Tuning a minibinder against an N-acetyltransferase domain-containing protein

We start with a helical minibinder of 72 residues, resting its helices and loops against an N-acetyltransferase domain-containing protein. Every structure and every change in binding here is a prediction, not a measurement.

Here is the target: MIRMARPSDAKAIAQVHVSSWQDAYRDLMPAEYLNSLEANLAQRESFWVRSIESGEPCVLVAELNEQVVGWISVGASRDEDITGGNAGEVMSIYVLARYWQTGVGSALWEAGLQYLLKQGYQRLTLWVLTRNERAIRFYRKAGCVEQAGSERNLERGGVALVEVRYELPFSRSR

And here is the starting binder: MSAIERRAKEVAESFSPYILFDEMLDKVARAVRELGISSDSEFRELGAGLKENYDFDDDLMLSFLIKEARAQ

Modelled complex:
């Protein structure tokens, strides 16, 4: 079941975030960095309470048997080169690893896409690590295409990483 | 080093590993008030300085922190 997040979901959202990073980035980031993320759970929870209360971005959760197993955050694009307010952004999408390939990610994606469509955006964008092959396969299967020349550098846990932006134009029959 | 870059470094270095978001916000909002930060470019400079000196894990928390500090 996909629903709007409530402030009471903040702890579960933070736990899914840390667990999903540890599983998705095991081969991309240092193990001691990933292990250290649990020390910040209280900080993440306090952030999520404020963010969910604000309503911007929009946060949707996947709940199974009264457990939050994934979430998606969507809103207006934060990128400086996107003007005119015509693009939404998928800012984060995370699902517990044991629920990968069960349809949870697709359900969150569809709900986030419907939210962005309702807000009037003409397309969505997102950033993904170039070496995160699982996420890239998911986005390509969803119809996203890489924006040529969008690579940007970042650092996590002392390691240099590269992100690229993907885009999904919404249907012209709109 | 600009005054904003120096203050951003000092603020970020004051964040303990267990600092809660509201405490982060209080520290950043104080810096905004004390330096008279008001323009878009000043807030971008503040955010860049914080990011350079503290690991926010992603830009979602940082972007929201700046938004909230500006609204104070």
């Amino acid at each position: 079941m996909i629903r709007m997040a409530r402030p009471s979901d903040a702890k579960a959202i933070a736990q899914v975030h840390v667990s999903s990073w540890q599983d998705a980035y095991r081969d991309l980031m240092p193990a001691e960095y990933l292990n250290s993320l649990e020390a910040n759970l209280a900080q993440r929870e306090s952030f999520w309470v404020r963010s969910i209360e604000s309503g911007e971005p929009c946060v949707l959760v996947a709940e199974l048997n009264e457990q939050v197993v994934g979430w998606i955050s969507v809103g207006a694009s934060r990128d400086e080169d996107i003007t005119g307010g015509n693009a939404g952004e998928v800012m984060s999408i995370y699902v517990l690893a044991r629920y990968w390939q069960t349809g949870v990610g697709s359900a969150l994606w569809e709900a986030g896409l419907q939210y962005l469509l309702k807000q009037g955006y003409q397309r969505l964008t997102l950033w993904v690590l170039t070496r995160n092959e699982r996420a890239i396969r998911f986005y390509r299967k969803a119809g996203c295409v890489e924006q040529a020349g969008s690579e940007r550098n970042l650092e996590r846990g002392g390691v240099a990483l590269v992100e690229v932006r993907y885009e999904l134009p919404f249907s012209r029959s709109r | 080093m600009s005054a904003i870059e120096r203050r951003a470094k000092e603020v970020a270095e004051s964040f303990s590993p267990y600092i809660l978001f509201d405490e982060m916000l209080d520290k950043v909002a104080r810096a905004v008030r004390e330096l008279g930060i008001s323009s878009d470019s000043e807030f971008r400079e503040l955010g860049a300085g914080l990011k350079e000196n503290y690991d926010f894990d992603d830009d979602l928390m940082l972007s929201f922190l700046i938004k909230e500090a500006r609204a104070q």

The binder's second helix sets Phe21 against target Ser46, Phe47 and Arg50, and its fourth brings Leu60, Met61 and Phe64 around that same Phe47. A binder loop carrying Asp55 and Asp57 reaches target Tyr33, while binder Asp22, Lys67 and Glu68 form salt bridges. We compare each candidate with the working design, meaning the best so far.

For G47A, the model expects binding to hold. This position in the binder's third helix has no lasting contact with the target as glycine or alanine. Alanine generally suits a helix better, but that brings no evident benefit here, and the glycine stays.

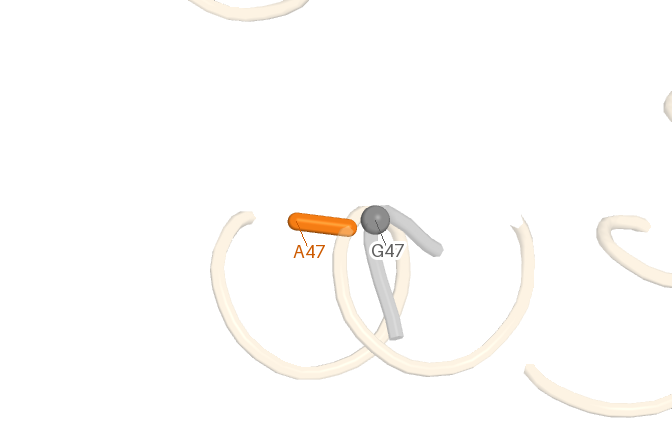
G47A, with no target residue near enough to draw; close-ups show the old side chain in gray, the new one in orange and target residues in blue. The close-ups each come from a single predicted structure, whose polar contacts are dashed; the text follows the consensus of the predictions, so the two can differ.

If Y18E/D59E/M61E were made, binding would probably be badly compromised. Binder Tyr18 and Asp59 only graze the target, whereas Met61 lies against target Gln43 and Phe47. The candidate cannot be placed reliably. A charge beside that aromatic ring is a plausible culprit, though the three swaps cannot be separated.

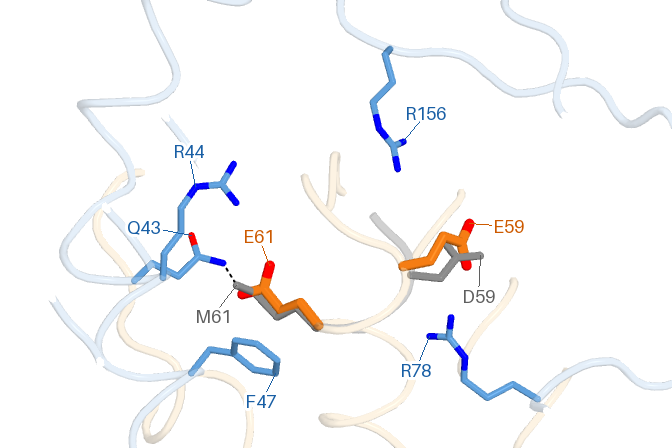
The M61E and D59E swaps, with target Gln43, Arg44, Phe47, Arg78 and Arg156.

We assess L20F, and the binder is predicted to perform like the working design. In this binder loop, leucine touches target Ala42, and phenylalanine reaches Ser46 as well. Binder Asp58 also meets target Trp21. Either hydrophobic side chain seems adequate, so we keep leucine.

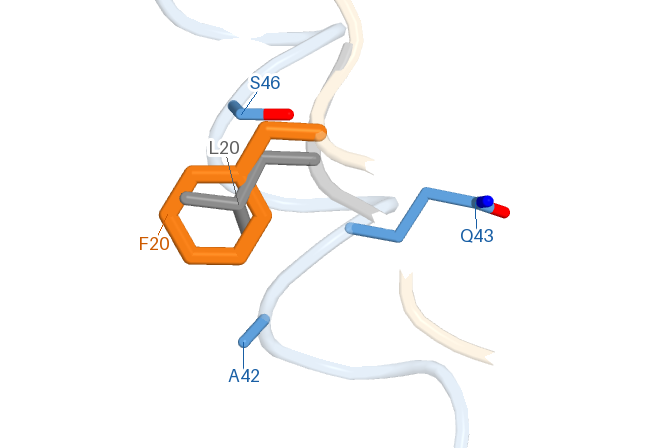
L20F beside target Ala42, Gln43 and Ser46.

Binding by the L60F variant is predicted to trail that of the working design. From the fourth helix, binder Leu60 nestles among target Phe47, Trp48 and Met91. Phenylalanine keeps Phe47 and Met91 but loses Trp48, which suggests that a broad, flat ring fits this hydrophobic pocket less well.

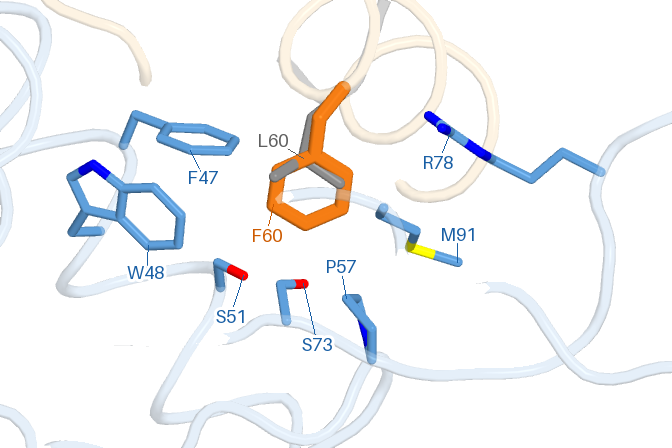
L60F among target residues including Phe47, Trp48 and Met91.

For D57Y/D59Q/S63M, the model expects binding to stay about level. In the binder loop, Tyr57 gives up aspartate's salt bridge to target Arg44 and hydrogen bond to Tyr33. It lies instead along target Tyr33, Leu37 and Asn40, hydrogen bonding to the last. In the fourth helix, binder Met63 settles against target Arg78, while Gln59 remains marginal. Gains and losses may cancel, and none of these swaps is kept.

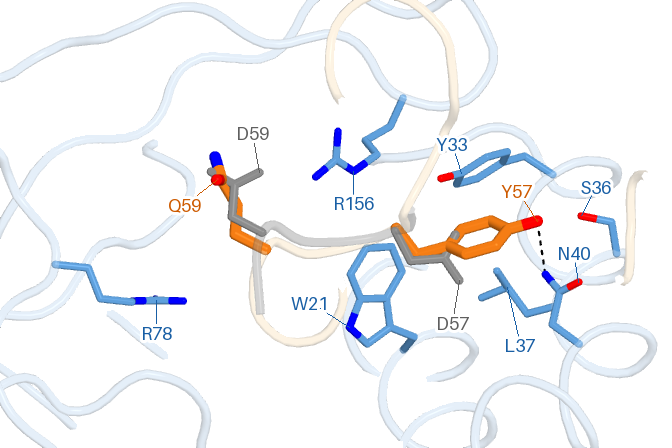
D57Y and D59Q, with target residues including Tyr33, Leu37, Asn40 and Arg78.

If R44H were made, binding would probably be compromised. The binder's own Arg44, in its third helix, leans on target Glu80, and with histidine there is no dependable model of the complex. Shorter and mostly neutral, histidine is presumably a poorer partner for that acid.

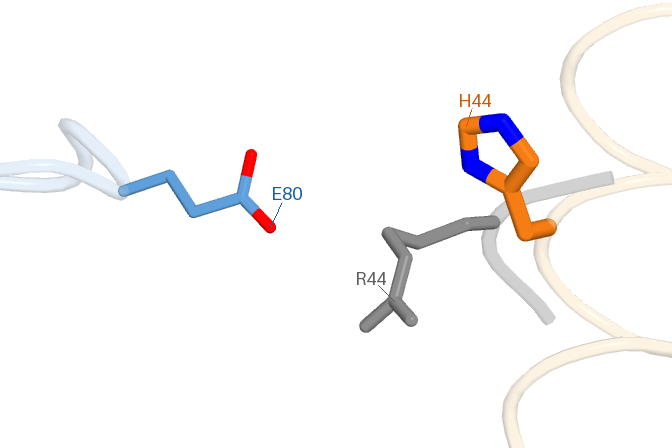
The binder's R44H swap next to target Glu80.

We assess K67F, and the binder is predicted to fall far short of the working design. Binder Lys67, in the fourth helix, forms a salt bridge with target Glu56. Phenylalanine cannot supply that pairing, which may be why this candidate finds no convincing position on the target.

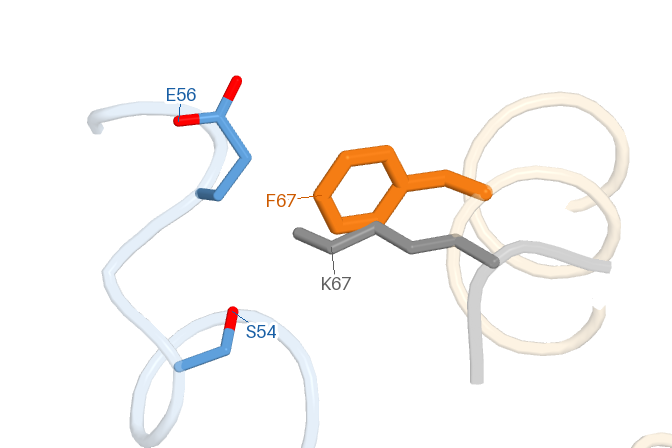
K67F beside target Ser54 and Glu56.

Binding by the F21L variant is expected to lag far behind that of the working design. Binder Phe21 covers target Ser46, Phe47 and Arg50, and its backbone hydrogen bonds to Ser46. With leucine the binding mode becomes uncertain. Being hydrophobic is apparently insufficient here, and the ring's broad face may be what counts.

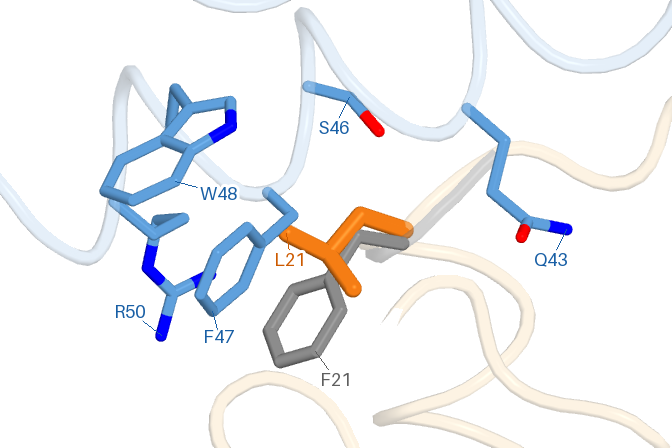
F21L laid onto the earlier design's pose, with target residues including Ser46, Phe47 and Arg50.

For M61Q, the model expects binding to fall. Glutamine has roughly the reach of binder Met61, but puts a polar amide where a greasy side chain met target Gln43 and Phe47. The new contacts cannot be trusted, but a preference for nonpolar surface is a reasonable inference.

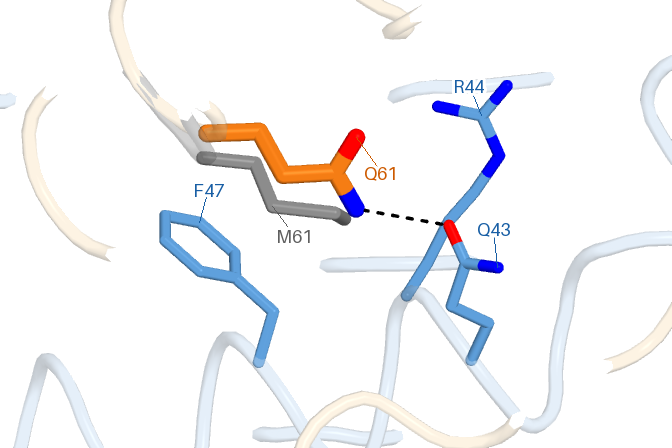
M61Q near target Gln43, Arg44 and Phe47.

If L60N/M61L/E68D were made, binding would probably suffer severely. All three lie in the binder's fourth helix. They make the pocket residue polar, reshape its neighbor on target Phe47, and shorten the acid that pairs with target Arg50. No credible complex emerges, and although Asn60 is a natural suspect, any of them could contribute.

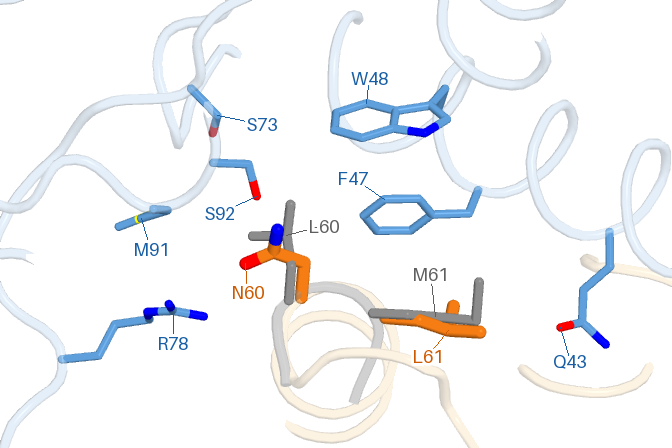
L60N and M61L laid onto the earlier design's pose, with target residues including Phe47, Trp48 and Met91.

We assess Y54W/D59E/F64P, and the binder is predicted to do far worse than the working design. Binder Tyr54 hydrogen bonds from its loop to target Gln43, and binder Phe64 spans target Phe47, Arg50, Ser51 and Ser54. Proline removes that ring and may distort the fourth helix. With three swaps and no reliable placement, that remains a guess.

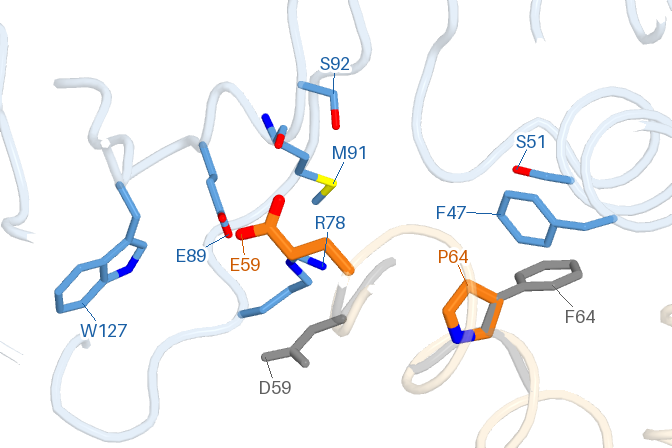
F64P and D59E laid onto the earlier design's pose, with target residues including Phe47, Ser51 and Arg78.

Binding by the D57A variant is predicted to surpass that of the working design. This binder loop residue loses its hydrogen bond to target Tyr33 and its salt bridge to target Arg44, keeping only the backbone bond to target Arg156. The contacts do not explain the gain, though stripping water from the aspartate may have cost more than its bonds repaid. Ala57 enters the working design.

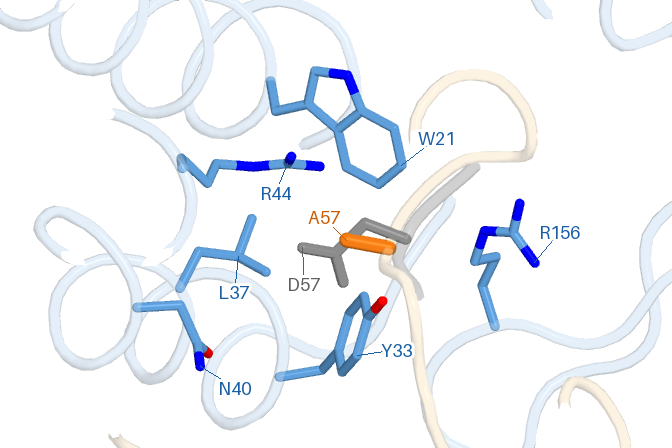
D57A with target residues including Tyr33, Arg44 and Arg156.

For L20N, the model expects binding to fall. Binder Leu20 now rests on target Ala42 and Ser46, while asparagine only skims Gln43 and Ser46. Since phenylalanine was tolerated, this loop position seems to need hydrophobic bulk more than one exact shape.

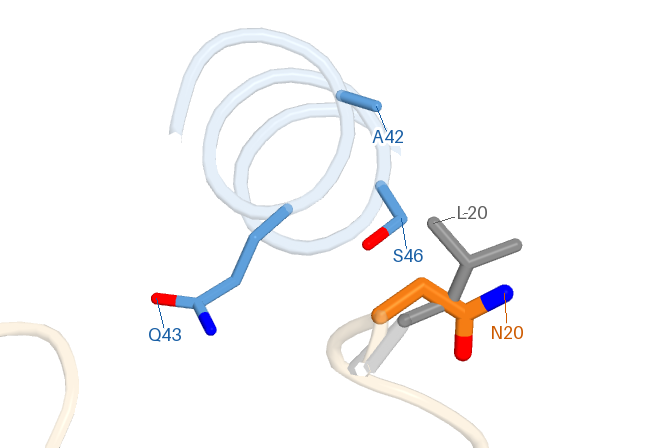
L20N beside target Ala42, Gln43 and Ser46.

If A57D/M61Q/K67R were made, binding would probably be greatly weakened. This undoes the alanine gain and repeats the unfavorable swap of binder Met61, which now contacts target Arg44 and Phe47. Binder Arg67 retains the charge that paired with target Glu56, but the complex is too uncertain to show whether the pairing survives. The first two swaps may account for much of the loss.

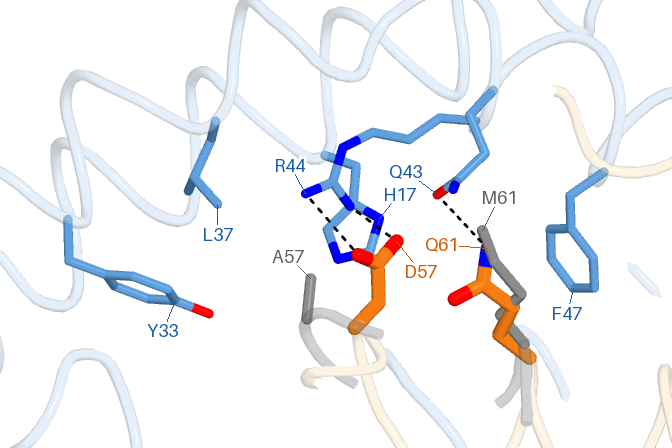
A57D and M61Q, with target residues including Tyr33, Arg44 and Phe47.

We assess F56Q, and the binder is predicted to outperform the working design. In the binder loop, Phe56 had no consistent partner on the target. Glutamine hydrogen bonds to target Ser36, lies against Asn40 and bonds through its backbone to target Arg44, so it seems better matched to this polar patch. Nearby, binder Asp55 switches to a backbone bond with target Tyr33 and gains a bond to the backbone of target Gly157. We carry Gln56 forward with Ala57.

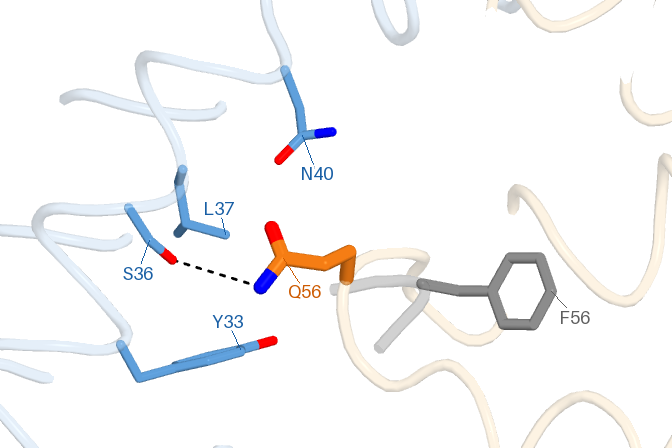
F56Q, with the old binder laid onto the new pose, beside target Tyr33, Ser36, Leu37 and Asn40.

Binding by the Y18K/I19V/R30E variant is predicted to far surpass that of the working design. Binder Lys18, in a loop, loses tyrosine's faint touch on target Ala39, and Val19 keeps the backbone bond to target Gln43. Position 30, in the second helix, stays out of the interface. Elsewhere, binder Ser16 gains a backbone bond to target Gln43, and binder Pro17 settles on target Ala39 and Asn40. Meanwhile, binder Met61 leaves target Gln43 and binder Glu68 parts from target Arg50. The loop may be seating better, but no single swap can take the credit. All three are kept.

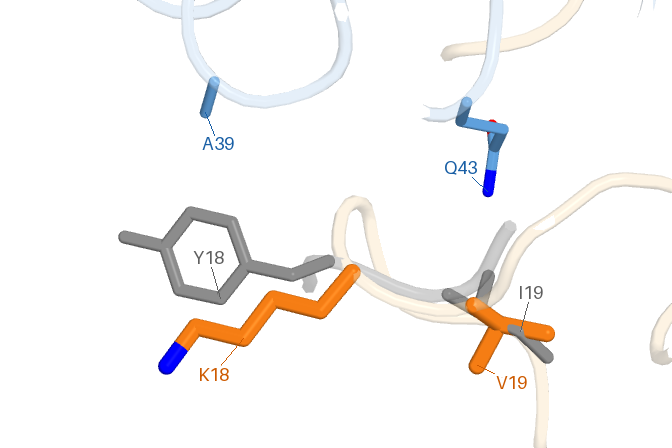
I19V and Y18K, with target Ala39 and Gln43.

For V19L/Q56F/M61Q, the model expects binding to fall sharply. Binder Leu19 preserves the backbone bond to target Gln43. Binder Phe56, however, trades the bonds to target Ser36, Asn40 and Arg44 for a backbone bond to Arg156, and binder Gln61 keeps target Phe47 but loses Arg44. Both residues were the poorer choice when compared singly, so they probably drive the decline.

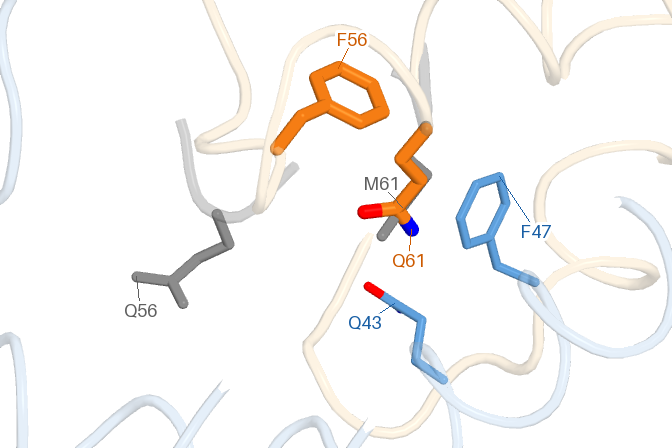
Q56F and M61Q, with the old binder laid onto the new pose, near target Gln43 and Phe47.

If F21Q were made, binding would probably be severely compromised. Binder Gln21 still touches target Phe47 and hydrogen bonds to Arg50 and the backbone of Ser46, but the ring's packing against those last two is gone. Binder Pro17 and Leu20 lose contacts too. Together with the leucine result, this suggests that the aromatic surface is hard to replace.

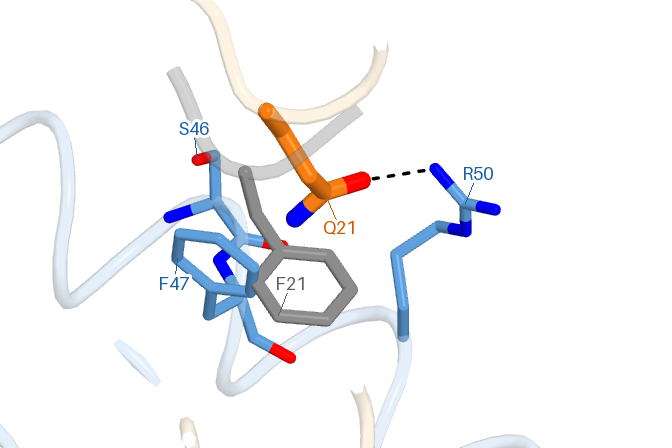
F21Q beside target Ser46, Phe47 and Arg50.

The best design overall therefore carries Y18K/I19V/R30E/F56Q/D57A. It is predicted to bind far better than the start, with a confidently modelled interface.

Here is its sequence: MSAIERRAKEVAESFSPKVLFDEMLDKVAEAVRELGISSDSEFRELGAGLKENYDQADDLMLSFLIKEARAQ

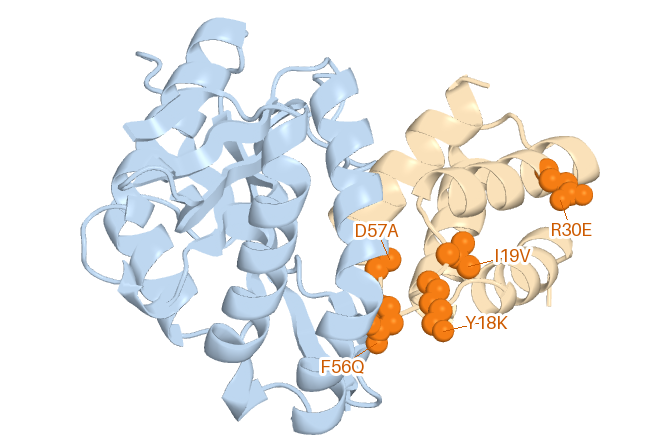
The whole final complex, with the target pale blue, the binder pale orange and the side chains that differ from the start as orange spheres.

So what does this target want? The predictions favor a hydrophobic cluster around target Phe47, with an aromatic ring at binder position 21, leucine at 60 and methionine at 61. Binder Phe64 completes the cluster, though it was never swapped alone. At the edges, they favor hydrophobic bulk at binder position 20, and positive side chains at 44 and 67 facing target Glu80 and Glu56.

In the binder's loops, the predictions favor a polar glutamine at 56 and a small alanine at 57. They also favor Lys18 and Val19 with helical Glu30 as a set, with the loop backbone bonded to target Gln43. They argue against making the hydrophobic cluster polar, putting a ring at 60, removing the ring at 21, or giving up those positive charges at the edges.